Biochemist: This site on an endodeoxyribonuclease mixes exposed hydrophobic side chains and backbone groups with charges of both signs. How does a helical minibinder cover the greasy parts while satisfying the polar ones?

The target: MAASSISKSGIRNRAVAAGYRSGLEDKVQSDLTSRGVPHDYEAVKVRYSKPASHHKYTPDFRLLANGILVETKGRFMTADRTKHELIKKQHPDLDIRFVFDRSKSPISKGSKTTYASWCASRGFLFADKSVPQEWVDEPYLQSRIDALEAARA

The starting binder: SQEAREKLEILELQELSARNRVAQLERQLRELARAGLAGSRRGRALQPELEHFRAMARRARRRVEEQRRRM

Modelled complex:
């Protein structure tokens, strides 16, 4: 069931420090809801491992019609990037895509690598601000569903 | 203009993302074929995925070409 409407400004500022969802997550979910796009929120857990440890990852959204997993990132930190490299290596058939506030942002101060170029070089699809209609309209692909079943915690 | 150049850069990187996804799928299918697994469940599921991302890459290329013509 899609989440109900939530006051955006007050929640965003306080929730970031406490681990609640970001203002970008709110904007993307509101946009999906207003467009009538079937989705769920933080409903999927994906297992992955680092050397000597095991972890779970929860993508922000799953598009229910086609199985695309969407991650929204206002800041795309080294830990996030390392996590997603590991997940792609261990679960190459998962379809995880990024929505950024600004994909032109450098990965660190002074870097010539941006979130966009980091994604492009690694074959991660990305967009800015919202989920593109093209992604919403993509067909169901069995490989996505099989990958998710194999990867679920 | 600077806005036009920035738009072109993002479109080019989105095309590159799709092309690199295609290359990854092509490699995975070759690895399955070498292992005798092209007809497996995964091998069969990856074929329509590959065709899907090839089409996506072609659409992304067309968006790049369209933007270049406007500049």
């Amino acid at each position: 069931m899609a989440a109900s409407s939530i006051s955006k400004s007050g929640i965003r500022n306080r929730a970031v420090a406490a681990g609640y969802r970001s203002g970008l997550e709110d904007k993307v979910q509101s946009d999906l809801t207003s467009r009538g796009v079937p989705h769920d929120y933080e409903a999927v857990k994906v297992r992955y491992s680092k050397p000597a440890s095991h972890h779970k990852y929860t993508p922000d959204f799953r598009l229910l019609a086609n199985g695309i997993l969407v991650e929204t990132k206002g800041r795309f930190m080294t830990a996030d990037r390392t996590k997603h490299e590991l997940i792609k290596k261990q679960h190459p058939d998962l379809d995880i895509r990024f929505v950024f506030d600004r994909s032109k942002s450098p990965i660190s101060k002074g870097s010539k690598t941006t979130y966009a170029s980091w994604c492009a070089s690694r074959g991660f699809l990305f967009a800015d601000k919202s989920v593109p209609q093209e992604w919403v309209d993509e067909p169901y692909l069995q490989s996505r569903i099989d990958a998710l079943e194999a990867a679920r915690a | 203009s600077q806005e036009a150049r920035e738009k072109l850069e993002i479109l080019e990187l989105q095309e590159l993302s799709a092309r690199n996804r295609v290359a990854q799928l092509e490699r995975q299918l070759r690895e399955l074929a070498r292992a005798g697994l092209a007809g497996s469940r995964r091998g069969r599921a990856l074929q329509p995925e590959l065709e899907h991302f090839r089409a996506m890459a072609r659409r992304a290329r067309r968006r790049v070409e369209e933007q270049r013509r406007r500049m």

Structural biologist: It lays two helices across the site. The structures and outcomes here all come from computational prediction, with nothing measured.

Biochemist: Tell me plainly whether the binder mutation R41->H helps or harms.

Structural biologist: Neither, in the prediction. On helix 2, a salt bridge to the target's D146 becomes a hydrogen bond, which apparently serves as well. The starting design stays.

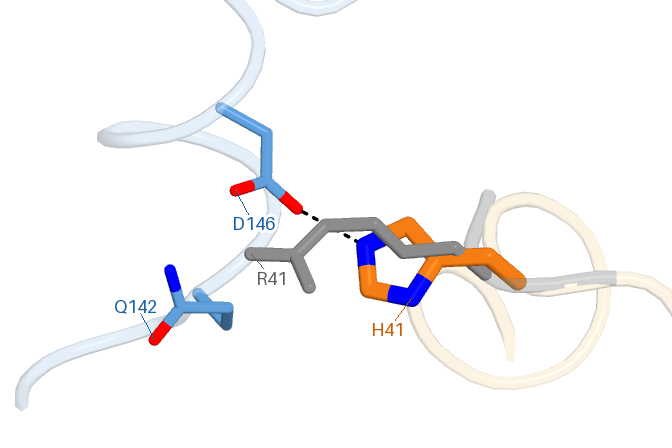
R41->H near target Q142 and D146, with the old side chain gray, the new one orange and target residues blue. Dashes in these pictures mark polar contacts in a single prediction; the text follows the consensus of the predictions, so the two can differ.

Biochemist: Does Q14->N + Q24->E + R42->L + R59->Y bring about stronger binding?

Structural biologist: No, predicted binding weakens sharply. On helix 1, N14 loses the hydrogen bond to the target's F126 backbone, while E24 pairs with target K88 but gives up the R122 backbone. On helix 2, L42 and Y59 replace salt bridges to target D93 and E134 with packing. Those polar losses probably add up.

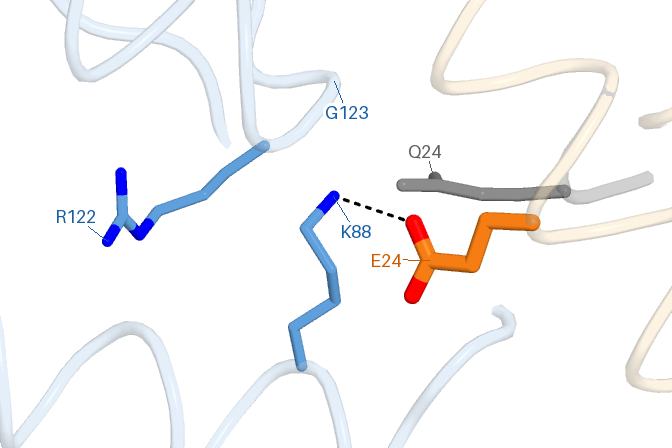
Q24->E with target K88, R122 and G123.

Biochemist: R42->K + L46->N + F53->I + R59->N: good idea or bad?

Structural biologist: Bad, as modelled; binding drops. K42 keeps the bridge to target D93, and position 46 remains marginal. But I53 no longer reaches target L125 as the phenyl ring does, and N59 loses the bridge to target E134. Either loss could be responsible.

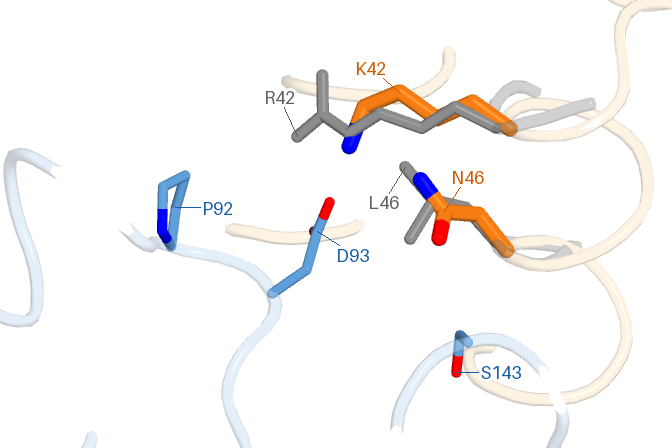
R42->K and L46->N with target P92, D93 and S143.

Biochemist: Does L16->I + S17->K + R21->F + Q28->P help or harm?

Structural biologist: It harms predicted binding badly. No reliable placement emerges, so there are no new contacts to read. Originally, L16 rests on target A120 and S17 lies against target F124 and L125. Lysine may crowd that spot, and proline may disrupt helix 1.

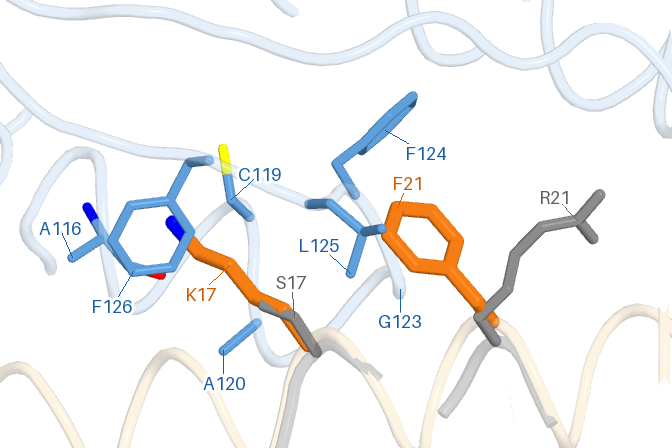
S17->K and R21->F, overlaid on the earlier pose, with target A120, F124, L125 and F126.

Biochemist: Is binding expected to strengthen with H52->N?

Structural biologist: Yes, stronger binding is predicted, making this the best design so far. On helix 2, asparagine keeps the hydrogen bond to target E138 and the packing on P139 and L141, but stops pressing against E138. The binder's R59 also settles against target E134. The smaller amide may simply fit more comfortably.

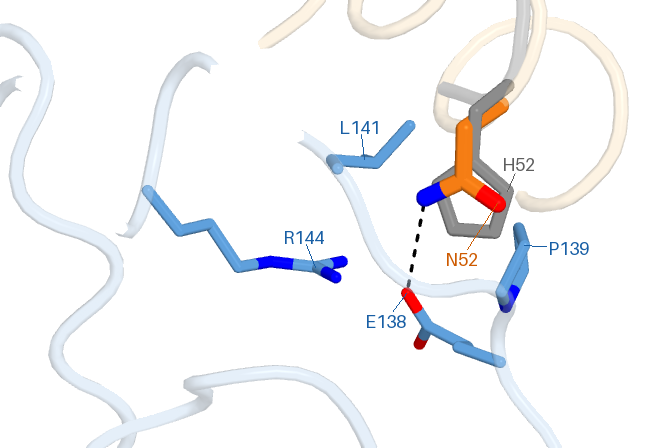
H52->N with target E138, P139 and L141.

Biochemist: Is A45->L + L46->P + E49->H + R63->K a good idea?

Structural biologist: A bad one; predicted binding falls steeply, with no dependable pose. Beforehand, A45 and E49 meet target S143, and R63 pairs with target E134. Proline removes a backbone hydrogen-bond donor inside helix 2, a plausible cause, though added bulk at 45 could also matter.

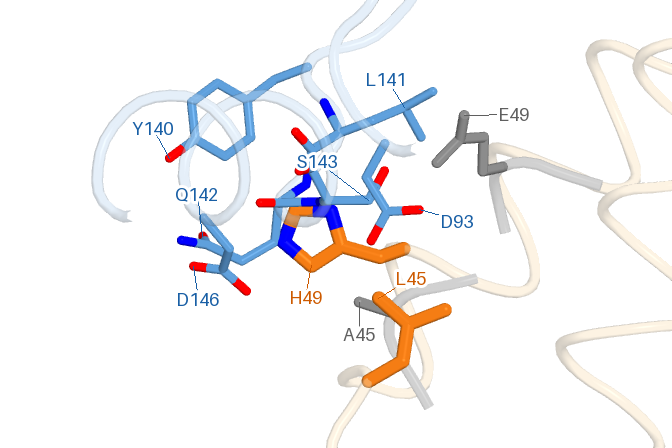
E49->H and A45->L, overlaid on the earlier pose, with target L141, Q142 and S143.

Biochemist: Plainly, does S17->A + A18->T + G39->D + N52->H help?

Structural biologist: It neither helps nor harms in the model. A17 loses the hydrogen bond to the target's F124 backbone and packs against A120 and F126. T18 only grazes target L125, D39 sits in a loop without steady contact, and H52 presses on target E138 again. A gain might be offsetting the histidine's return. We keep the H52->N design.

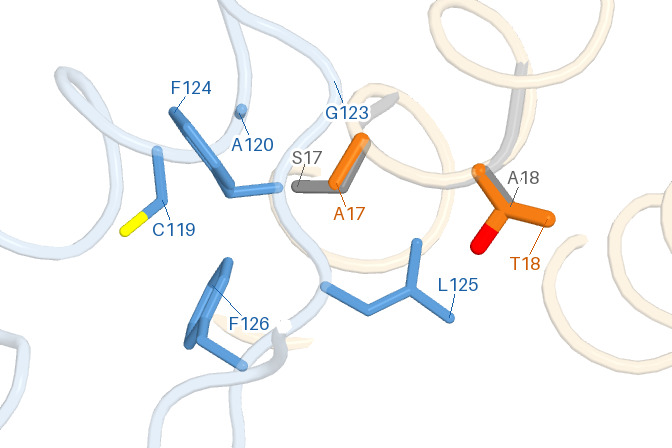
S17->A and A18->T with target A120, F124, L125 and F126.

Biochemist: Does S1->N + S17->A + A18->I + N52->H beat the best design so far?

Structural biologist: No, predicted binding matches it. N1 is clear of the target, A17 rests on target A120, and I18 now reaches target L125. H52 again leans on target E138. The extra hydrophobic contact brings no net gain in this company, so nothing carries forward.

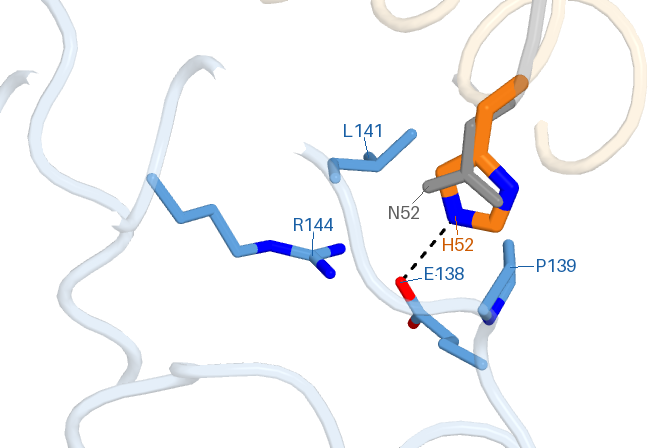
N52->H with target E138, P139 and L141.

Biochemist: What about S17->A + G39->D + Q47->R + E49->A, good or bad?

Structural biologist: Good; predicted affinity rises, and all four mutations join N52 in the best design so far. A17 trades its hydrogen bond for a methyl against target A120 and L125. A49 largely withdraws from target L141 and S143, while D39 and R47 make no steady contact. Alanine favors helices, and removing E49 may ease repulsion from target D93, but no mutation is isolated.

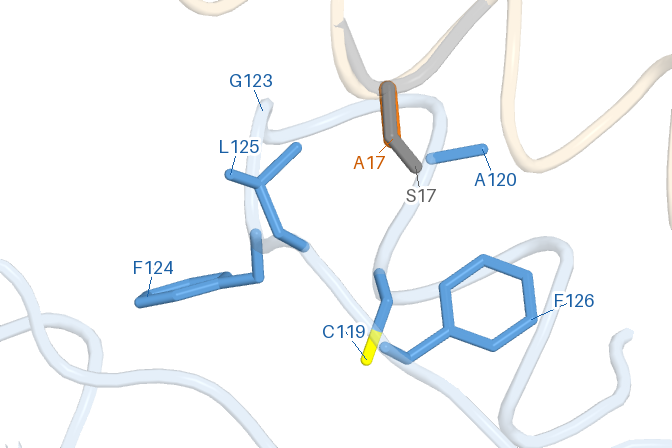
S17->A with target A120, F124 and L125.

Biochemist: Tell me whether E9->D helps or harms.

Structural biologist: Neither, by prediction, so it is left out. E9 on helix 1 has no steady partner, whereas D9 forms a salt bridge with target K104. An exposed ion pair may barely repay the water it displaces.

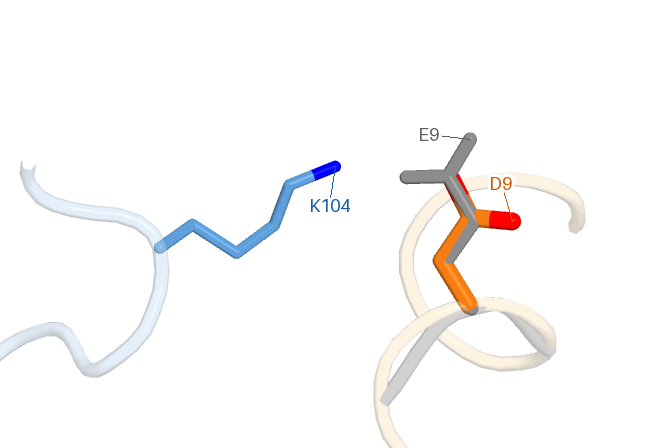
E9->D with target K104.

Biochemist: Does R5->Q + E6->D + Q28->S + N52->H strengthen binding?

Structural biologist: No, modelled binding is level, and we keep what we have. D6 swaps packing on target K104 for a salt bridge, Q5 makes no steady contact, and S28 loses a glancing one with target P92. H52 resumes packing on target E138, so asparagine's advantage is either masked or dependent on context.

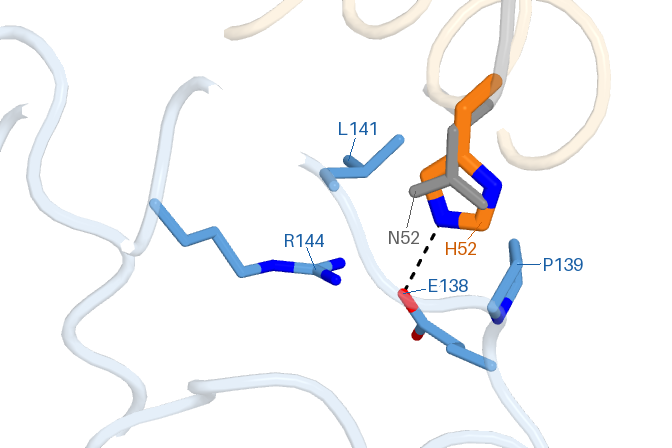
N52->H with target E138, P139 and L141.

Biochemist: And E9->K, good idea or bad?

Structural biologist: Neither, really; predicted binding holds steady. K9 finds no lasting partner, and the binder's I10 slips off target K104. With either charge tolerated, position 9 seems to matter little. E9 stays.

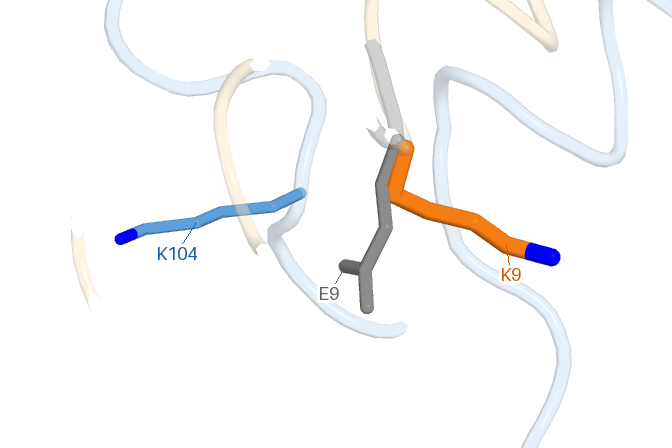
E9->K with target K104.

Biochemist: Does R42->H help or harm?

Structural biologist: Neither, as computed. Histidine replaces the salt bridge to target D93 with a hydrogen bond, while the binder's Q24 and Q28 gain hydrogen bonds to the target's P92 backbone and D93. These may compensate. R42 remains.

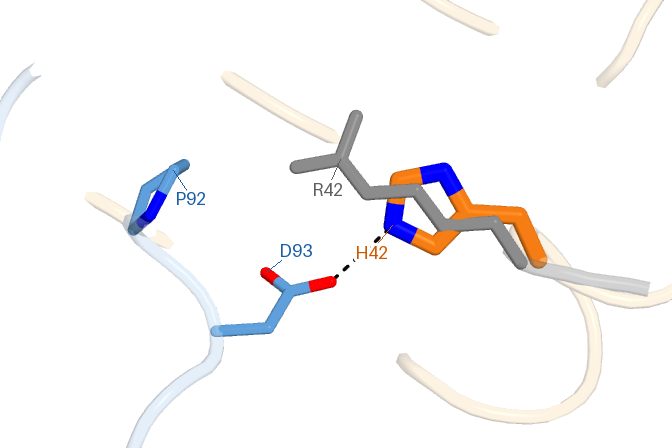
R42->H with target P92 and D93.

Biochemist: Does Q14->N alone give stronger binding?

Structural biologist: No, the prediction is about equal, and Q14 stays. The shorter amide loses the backbone hydrogen bond but still packs on target F126. That bond looks dispensable here, suggesting this mutation alone does not explain the earlier fall.

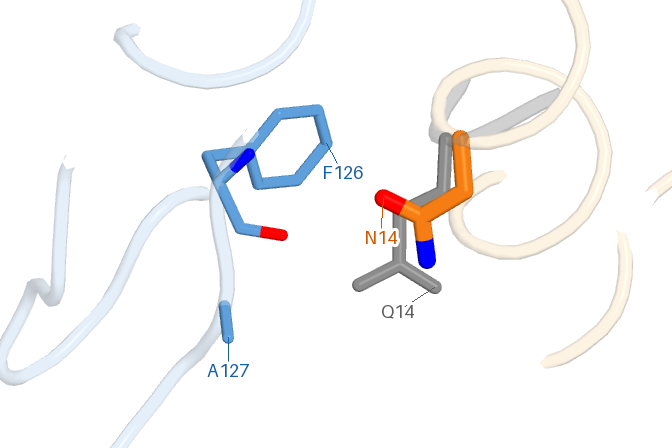
Q14->N with target F126 and A127.

Biochemist: Good idea or bad: E9->V + A17->L + N20->M + R42->E?

Structural biologist: Bad; predicted binding drops a long way. V9 stays uninvolved. L17 spreads over target A120 and G123 through F126, yet the binder's L16 and F53 lose their packing and Q24 loses target K88, as though leucine props the surfaces apart. M20 forfeits the hydrogen bond to the target's A120 backbone, and E42 loses target D93, which it would repel. The blame could be shared.

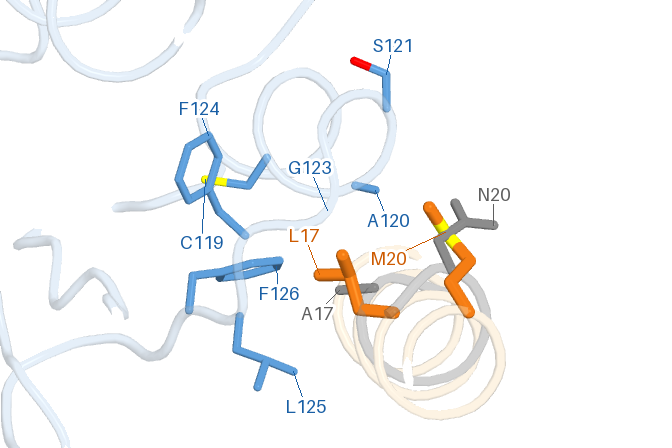
A17->L and N20->M with target A120, G123, F124, L125 and F126.

Biochemist: Plainly, is R21->K a help or a harm?

Structural biologist: Neither, in the model, so R21 stays. Lysine on helix 1 loses arginine's hydrogen bond to the target's P92 backbone and leaves a positive charge beside target K88, so relief from that repulsion goes untested.

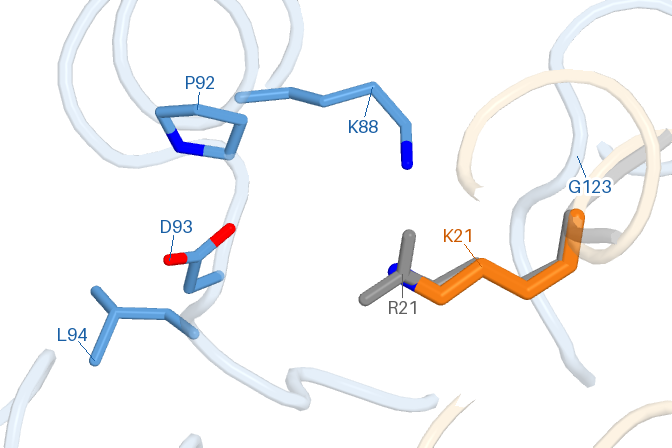
R21->K with target K88, P92 and D93.

Biochemist: Which design comes out best overall?

Structural biologist: The one carrying S17->A + G39->D + Q47->R + E49->A + H52->N, predicted to bind far better than the start, with a confidently modelled interface.

Its sequence: SQEAREKLEILELQELAARNRVAQLERQLRELARAGLADSRRGRALRPALENFRAMARRARRRVEEQRRRM

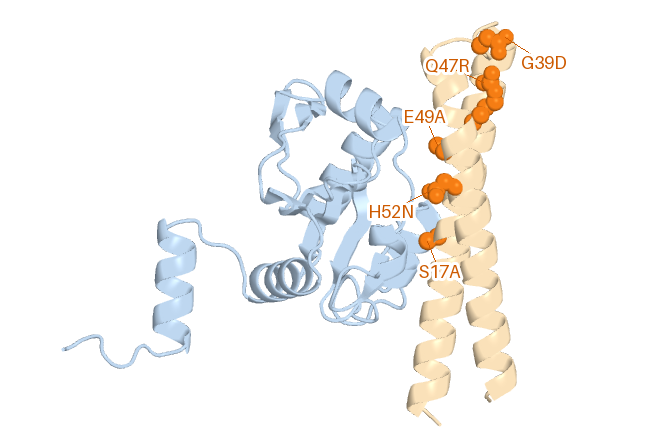
The final complex, target pale blue and binder pale orange, with side chains that differ from the start as orange spheres.

Biochemist: So what does this target want from a binder?

Structural biologist: The predictions favor a close hydrophobic fit with polar anchors around it. Binder L13, L16 and a small residue at 17 cover the target's A120 region, while F53 and M56 cover its L125. Amides at binder 20 and 24 bond to the target backbone, and asparagine at 52 suits target E138, P139 and L141. Binder 41 and 42 offer arginine or histidine to target D146 and D93, and arginines at 59 and 63 meet target E134. Alanine serves at binder 49, and extra salt bridges to target K104 show no benefit.

The warnings come from combined mutations, so they are inferences: avoid prolines within the helices, bulk at binder 17, an acid facing target D93, and shedding several anchors at once.